The target is a YopX domain-containing protein from a marine sediment metagenome, and the sequence used here may be just one domain of it. Its binding site spans several strands and loops, combining aromatic side chains with polar and charged ones.

Target sequence: MQTVHFVDQGQDFLEWDIEDGKVVGCRPFQGWVWEGTQVHNTDIQPGDILEITTPRGNRTTLNHPVERVEEGQHAEN

The starting design, a helical minibinder of 81 residues: MLRREIRRTRRTLRRVERELERVAPGTRPSRQLVRAARRALRAAEENQDDELIARGLARASLTLQLAQIWTLDARLELAAQ

Here is the predicted structure of the unmutated complex.
């Protein structure tokens, strides 16, 4: 599982947990908001522009790059 | 320059708020996103450092994009009923 962070001034303001190309968690918004969103990017790196498709089929690119990528399961650690 | 971007972002914020009230009144995630965008925009307006203003605008812009995407999904859900 990868956690991607959108960071402002050294502080996270949005985090998405991505597993098998899908958003499975979102903070501060509960994962149910974005659950099932497909992330088309592979091997996500800092600076990448994510391309997504929402559960209802709306495909778009986010207008903010990924700032940080964290590997592994977040909830257990 | 940055003041023009602040005004544009504020207009987008008001448009998103109106759209949410029309298609998905009372939706918590979208309202939380709009509130977060408003906070980021206000912080940018009150900042004196151009770089900090620009970063606050970027945060507000992404947050508004997510709110717009959520609004579009809500509209598609209503149309499917």
């Amino acid at each position: 599982m990868q956690t991607v962070h959108f960071v402002d001034q050294g502080q996270d303001f949005l985090e998405w947990d991505i597993e098998d190309g899908k958003v499975v968690g979102c903070r501060p918004f509960q994962g149910w908001v974005w659950e099932g969103t497909q992330v088309h990017n592979t091997d996500i790196q800092p600076g990448d522009i994510l391309e997504i498709t929402t559960p209802r089929g709306n495909r778009t690119t986010l207008n903010h790059p990924v700032e940080r990528v964290e590997e592994g399961q977040h909830a257990e650690n | 320059m940055l003041r023009r971007e602040i005004r544009r972002t504020r207009r987008t914020l008001r448009r998103v708020e109106r759209e949410l009230e029309r298609v998905a009144p009372g939706t918590r995630p979208s309202r939380q996103l709009v509130r977060a965008a408003r906070r980021a925009l206000r912080a940018a307006e009150e900042n004196q450092d151009d770089e900090l203003i620009a970063r606050g605008l970027a945060r507000a812009s992404l947050t508004l994009q997510l709110a717009q995407i959520w609004t579009l999904d809500a509209r598609l859900e209503l149309a499917a009923q």

Each step applied one or more swaps to the baseline, the best design up to that point. All structures and effects came from comparing computer predictions of the interface, and none was measured.

## Step 1: Leu62Val

Leu62Val, in the binder's third helix, left predicted affinity about the same and was not kept. Leucine had rested against the target's Phe6 and His64, while the smaller valine touched Leu14 and His64. Binder Ser61 also lost its hydrogen bonds to target Asn63, at no evident net cost.

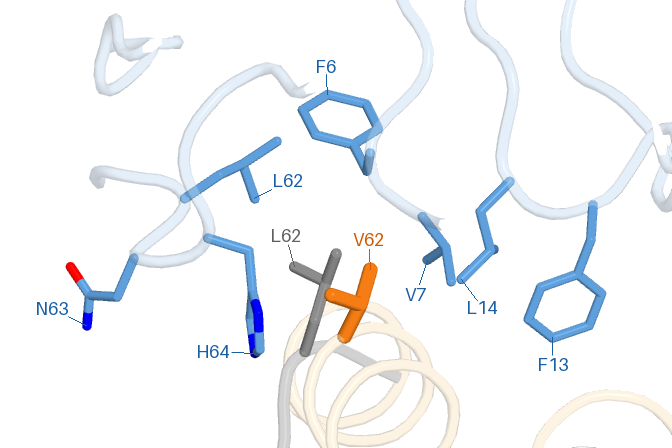
Leu62Val near target Phe6, Leu14 and His64, with the old side chain gray, the new one orange and target residues blue. These views use one predicted model apiece and draw its polar contacts as dashes; only those that persist from model to model count as bonds in the text.

## Step 2: Leu33Val + Arg59Gln

With Leu33Val + Arg59Gln, the design ranked about level, so the baseline stood. In helix 2, position 33 traded the target's Phe29 for Trp32, another aromatic partner. In helix 3, glutamine preserved arginine's contact with target Phe13 and added Val7.

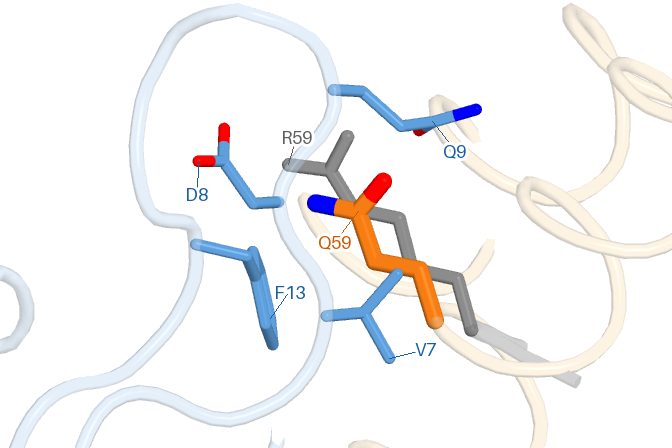
Arg59Gln beside target Val7, Asp8 and Phe13.

## Step 3: Leu33Tyr + Arg55Phe + Asp73Asn

Leu33Tyr + Arg55Phe + Asp73Asn made a far poorer predicted binder. It could not be placed reliably on the target, leaving the cause unclear. Tyrosine may have crowded target Phe29, or neutralizing Asp73 may have weakened its attraction to target Arg56. Binder Arg55 had only grazed the surface.

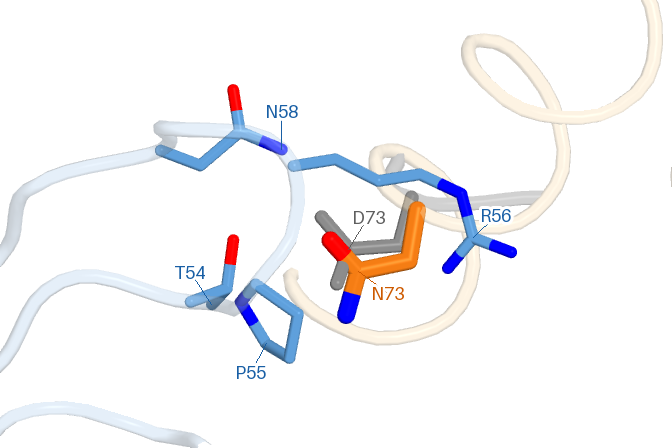
Asp73Asn laid onto the baseline's pose, near target Thr54, Arg56 and Asn58.

## Step 4: Leu62Phe

Predicted affinity hardly moved with Leu62Phe, and leucine stayed. The ring retained the target's Phe6 and His64 and also reached Leu14 and the target's own Leu62. There was apparently room for it, but no reward for the extra contact.

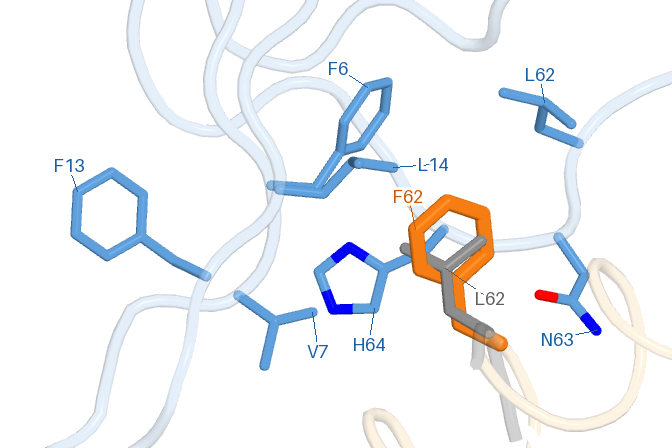
Leu62Phe among target Phe6, Leu14, Leu62 and His64.

## Step 5: Pro29Leu + Leu52Arg + Asp73Glu

Pro29Leu + Leu52Arg + Asp73Glu was predicted to bind more tightly and became the baseline. In helix 2, proline had touched the target's Trp32 and Val33, whereas leucine lay against Phe29 and Trp34. In helix 3, the longer Glu73 kept the hydrogen bonds to target Thr54 and Asn58, added one to the Arg56 backbone, and reached Trp32 and Val33. Position 52 still only brushed target Gln9. Both packing and hydrogen bonding may have contributed.

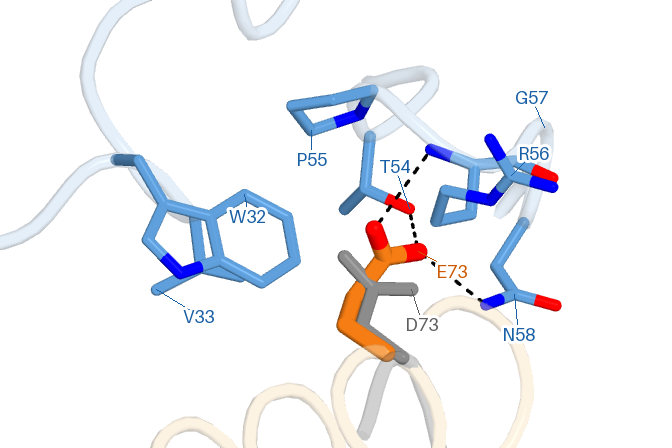
Asp73Glu with target Trp32, Val33, Thr54, Arg56 and Asn58.

## Step 6: Ala36Glu + Arg55Lys + Glu77Gln

Predicted affinity decreased with Ala36Glu + Arg55Lys + Glu77Gln. Neutral Gln77 gave up a salt bridge to target Arg56, and Glu36 put a charge against the nonpolar ring of target Phe29. Either could have hurt. Lys55 added contact with target Val7, while binder Arg59 lost its salt bridge to target Asp8.

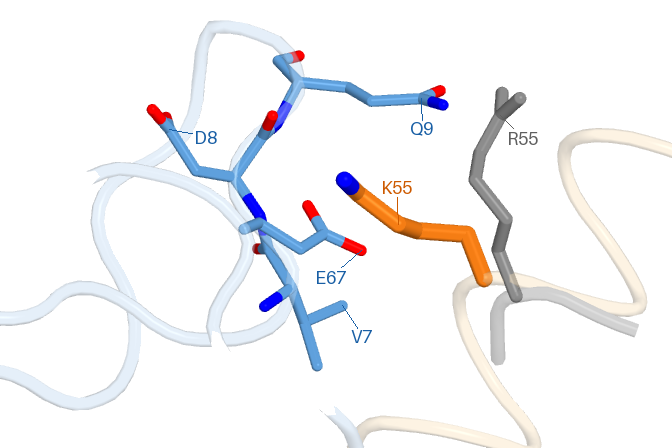
Arg55Lys near target Val7, Asp8, Gln9 and Glu67.

## Step 7: Leu72Gln + Leu76Asp

Leu72Gln + Leu76Asp ranked higher, and both swaps were carried forward. These leucines, late in helix 3, had leaned on the target's polar Asn58 and Arg56, respectively. Gln72 now made little contact, while Asp76 stayed against Arg56 and hydrogen-bonded to Asn58. Polar side chains seem to suit this patch.

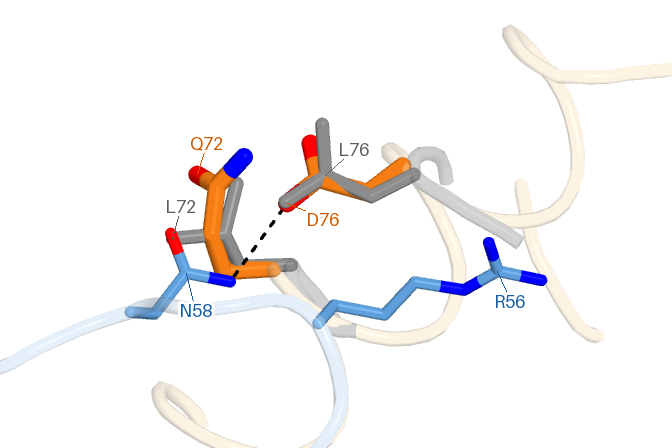
Leu72Gln and Leu76Asp beside target Arg56 and Asn58.

## Step 8: Leu62Tyr

The Leu62Tyr variant was predicted to bind far more weakly. Leucine had nestled among the target's Phe6, Phe13, Leu14 and His64, and tyrosine yielded no trustworthy complex. Since phenylalanine was tolerated on an earlier baseline, burying the added hydroxyl is a plausible problem.

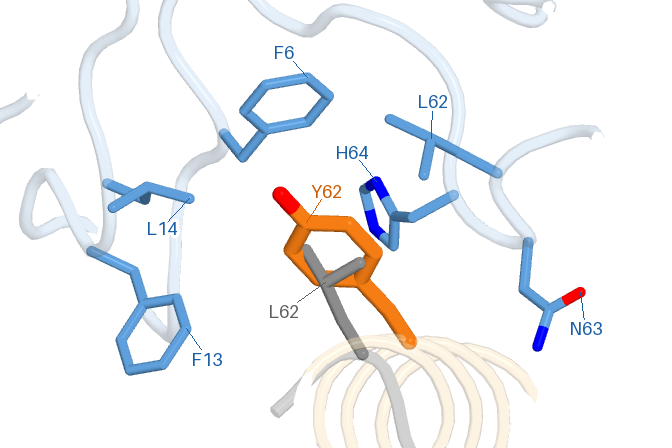
Leu62Tyr with target Phe6, Phe13, Leu14 and His64.

## Step 9: Thr63Ile

Thr63Ile increased predicted affinity and joined the baseline. Threonine, midway along helix 3, had scarcely reached the target's Phe13 and Phe29, but isoleucine packed against both. This swap came alone, so it earns the credit, probably because a larger, nonpolar side chain fits those rings better.

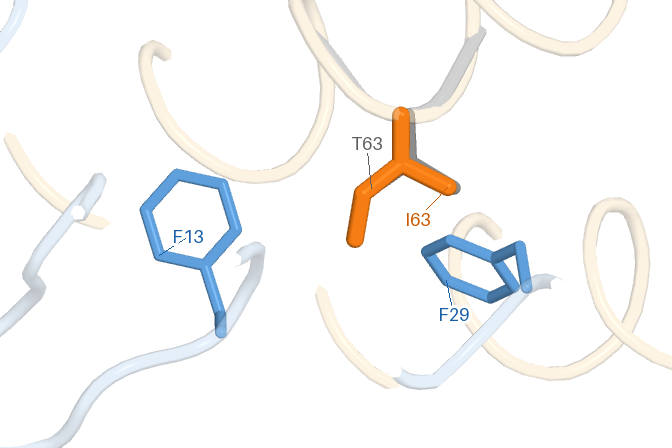
Thr63Ile with target Phe13 and Phe29.

## Step 10: Arg55Lys + Leu66Ala

Arg55Lys + Leu66Ala ranked far lower. Leu66 had sat against the target's Leu14, Phe29 and Trp34; alanine touched only Trp32, and the binder shifted. Position 55 switched its salt bridge from target Asp8 to Glu67. Emptying the hydrophobic cluster is the likelier cause, though it was not tested separately.

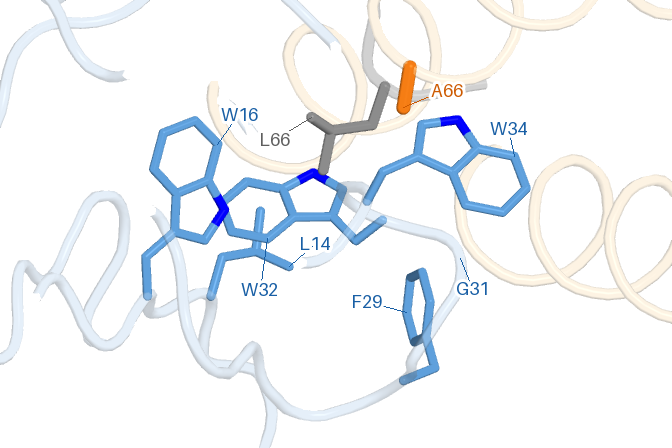
Leu66Ala among target Leu14, Phe29, Trp32 and Trp34.

## Step 11: Arg14Glu + Arg59Lys + Trp70Phe

Arg14Glu + Arg59Lys + Trp70Phe gave a poorer predicted binder. The contacts do not explain why. Lys59 kept the salt bridge to target Asp8, Phe70 still met target Trp32 and Val33, and position 14, in helix 1, had no lasting contact either way.

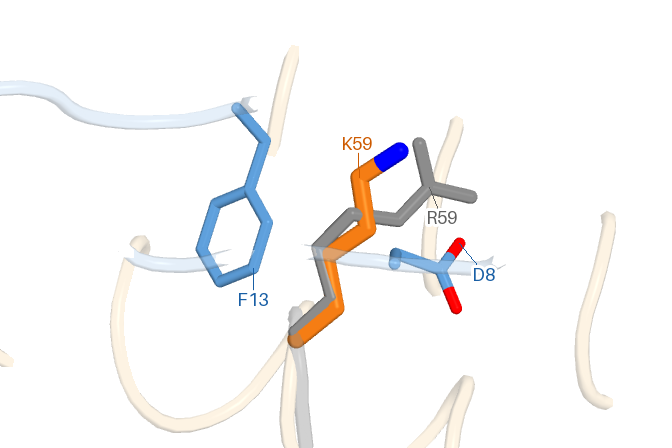
Arg59Lys beside target Asp8 and Phe13.

## Step 12: Leu66Lys + Glu77Lys

With Leu66Lys + Glu77Lys, predicted affinity decreased sharply. No dependable placement emerged, but the old contacts suggest two problems. Lys66 would bring a charge into the target's hydrophobic cluster, and Lys77 would face target Arg56 with a like charge where a salt bridge had been.

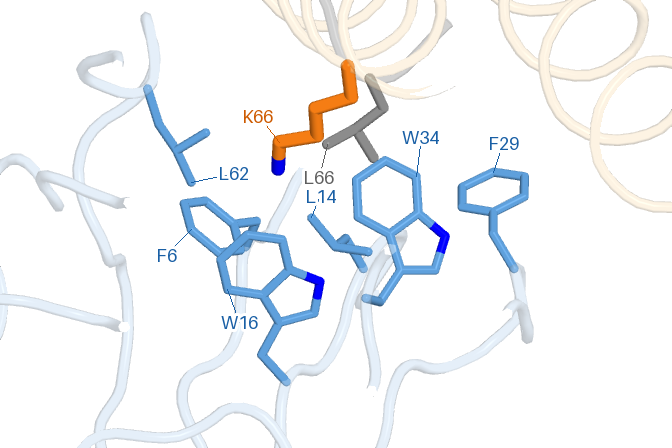
Leu66Lys laid onto the baseline's pose, among target Leu14, Phe29 and Trp34.

## Step 13: Arg59Gln + Asp76Ser

The design carrying Arg59Gln + Asp76Ser was predicted to bind more weakly. Gln59 exchanged the salt bridge with target Asp8 for a hydrogen bond to the Asp12 backbone, and Ser76 lost the hydrogen bond to target Asn58. Binder Leu62 also lost some packing. New salt bridges elsewhere apparently did not compensate.

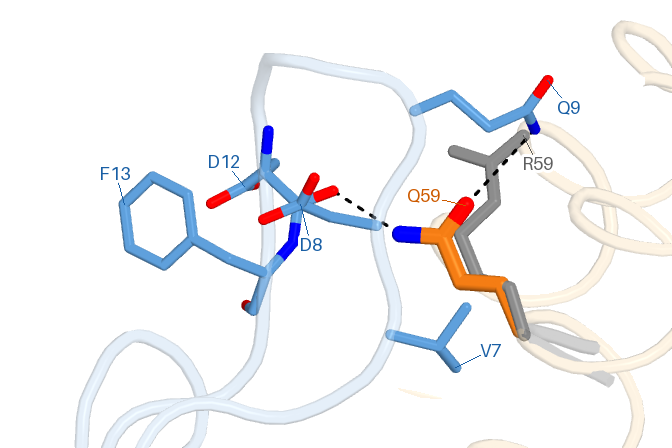
Arg59Gln near target Asp8, Asp12 and Phe13.

## Step 14: Arg59Ser + Trp70Tyr

Arg59Ser + Trp70Tyr ranked lower. Serine made a hydrogen bond to target Asp8 in place of the salt bridge, while tyrosine kept tryptophan's partners, target Trp32 and Val33. The cost could have come from the shorter, neutral serine or from the smaller ring.

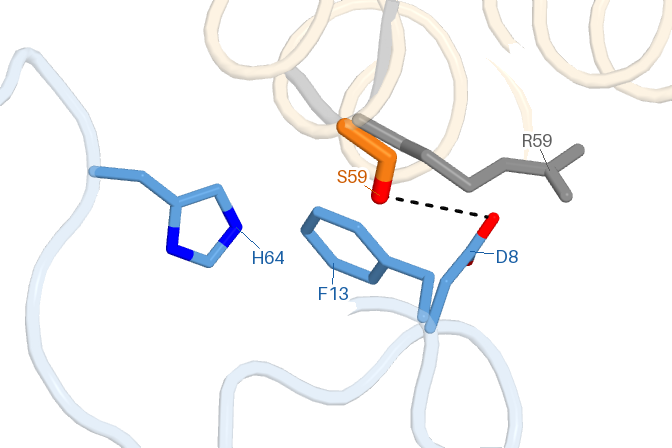
Arg59Ser with target Asp8, Phe13 and His64.

## Step 15: Trp70Tyr + Glu73Asp

Predicted affinity held steady with Trp70Tyr + Glu73Asp, and neither swap was adopted. Tyr70 still met target Trp32 and Val33, and Asp73 made the same hydrogen bonds as glutamate. This hints that serine was the liability in step 14, and that the acid's length alone did not explain step 5.

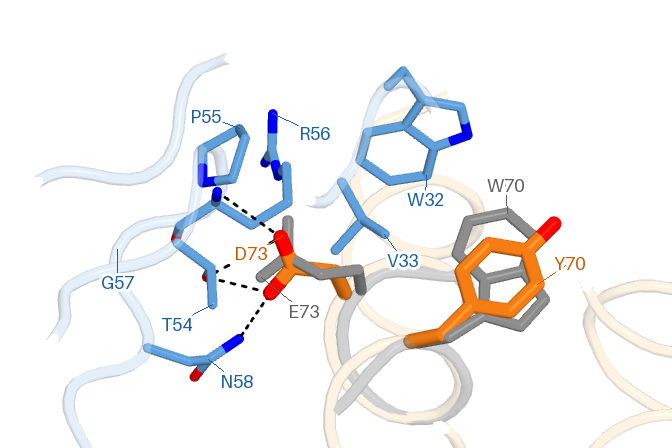
Trp70Tyr and Glu73Asp near target Trp32, Val33, Thr54, Arg56 and Asn58.

## Step 16: Arg55Glu + Arg59Lys

Arg55Glu + Arg59Lys produced a better predicted binder, which became the baseline. Both arginines had formed salt bridges with target Asp8. Now Lys59 merely lay against Asp8 and Phe13, and Glu55 put a like charge near Asp8. Binder Glu77 gained contact with target Trp32, but the contacts do not account for the improvement.

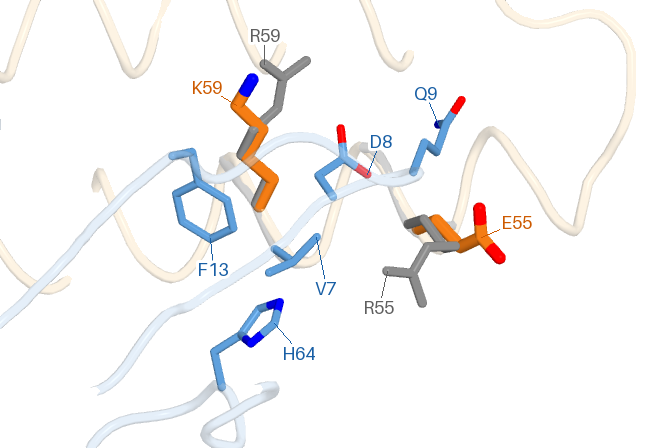
Arg55Glu and Arg59Lys near target Asp8, Gln9 and Phe13.

## Step 17: Leu29Pro + Gln32Arg + Trp70Tyr

Leu29Pro + Gln32Arg + Trp70Tyr was predicted to bind much more weakly. Position 29 left target Phe29 for Val33, Arg32 lost glutamine's hydrogen bond to the target's Pro28 backbone, and binder Ala36 also came off Phe29. Tyr70 lost target Trp32. Because that tyrosine was tolerated in step 15, a loosened helix 2 seems the likelier explanation.

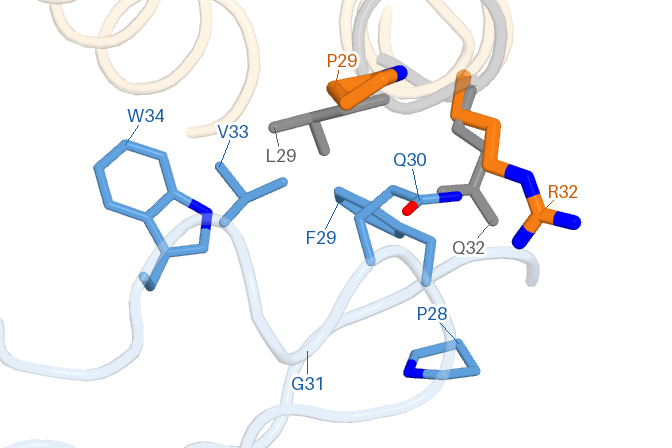
Leu29Pro and Gln32Arg by target Pro28, Phe29 and Val33.

## Step 18: Ala24Asn + Gln81Leu

After Ala24Asn + Gln81Leu, the design ranked far lower. Neither loop position had a stable target contact before or after, so any effect was presumably indirect. Elsewhere, binder Gln32 lost its hydrogen bond to target Pro28, and Leu66 and Glu73 lost contact with target Phe29 and Trp32, respectively.

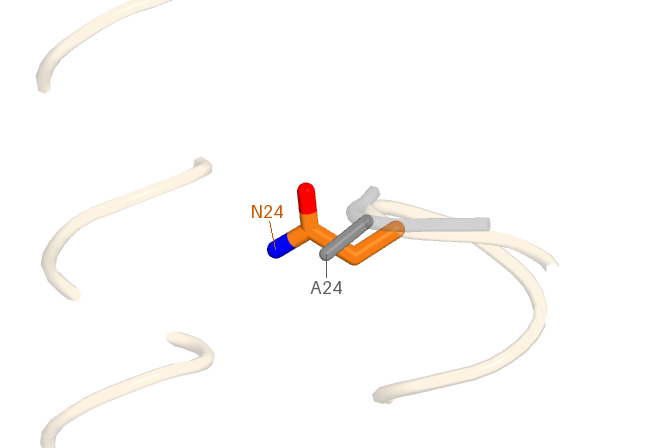
Ala24Asn, with no target residue near enough to show.

## Step 19: Glu55His + Asp76Asn

Glu55His + Asp76Asn brought a large decrease in predicted affinity. His55 touched target Gln9 and removed the like-charge pairing with Asp8. Asn76, however, lost the hydrogen bond to target Asn58 and most contact with Arg56. Together with step 13, this suggests that the acid at 76 matters, although neither step isolated it.

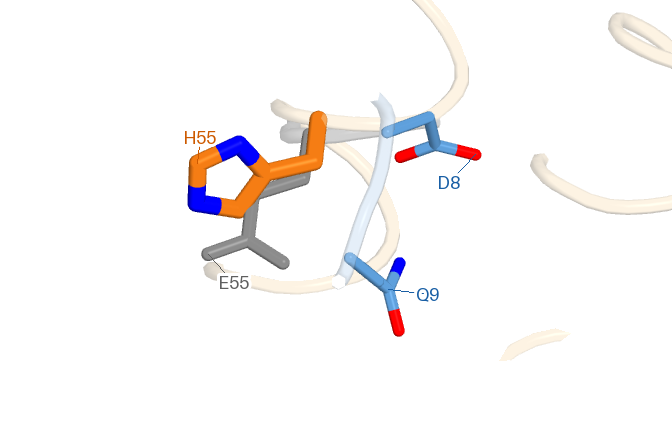
Glu55His beside target Asp8 and Gln9.

## The final design

The best design came from step 16 and ranked far higher than the start, with a confidently predicted interface. It carried Pro29Leu + Leu52Arg + Arg55Glu + Arg59Lys + Thr63Ile + Leu72Gln + Asp73Glu + Leu76Asp.

Final sequence: MLRREIRRTRRTLRRVERELERVAPGTRLSRQLVRAARRALRAAEENQDDERIAEGLAKASLILQLAQIWTQEARDELAAQ

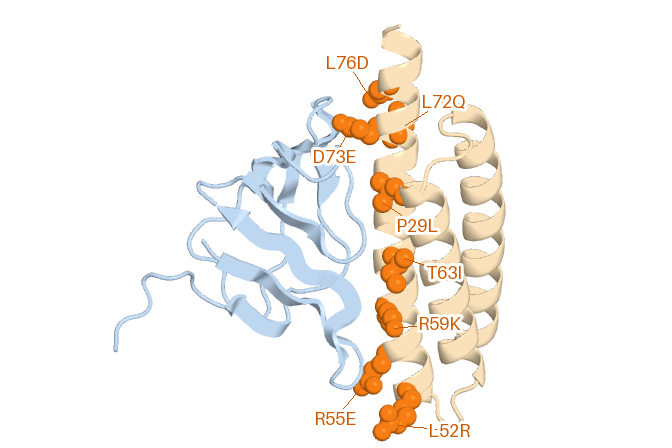
The final complex, with the target pale blue, the binder pale orange and side chains that differ from the start as orange spheres.

## What this target wants

The predictions favor a nonpolar face on helix 3, with binder Leu62, Ile63, Leu66 and Ile69 covering the target's Phe6, Phe13, Leu14, Phe29 and Trp34. Isoleucine at 63 has the clearest support. Position 62 tolerated valine or phenylalanine early on, and position 70 held tryptophan or, in one variant, tyrosine without penalty. On helix 2, the favored design sets Leu29, Leu33 and Ala36 against target Phe29, while binder Gln32, along with Gln65 on helix 3, hydrogen-bonds to the target's backbone.

Near target Thr54, Arg56 and Asn58, the predictions favor acids at binder positions 73, 76 and 77, with either aspartate or glutamate at 73. Salt bridges to target Asp8 appeared dispensable. The predictions disfavor tyrosine at 62 and, on the less certain evidence of combined swaps, a small or charged residue at 66, removal of those acids, and changes that pull helix 2 away from target Phe29.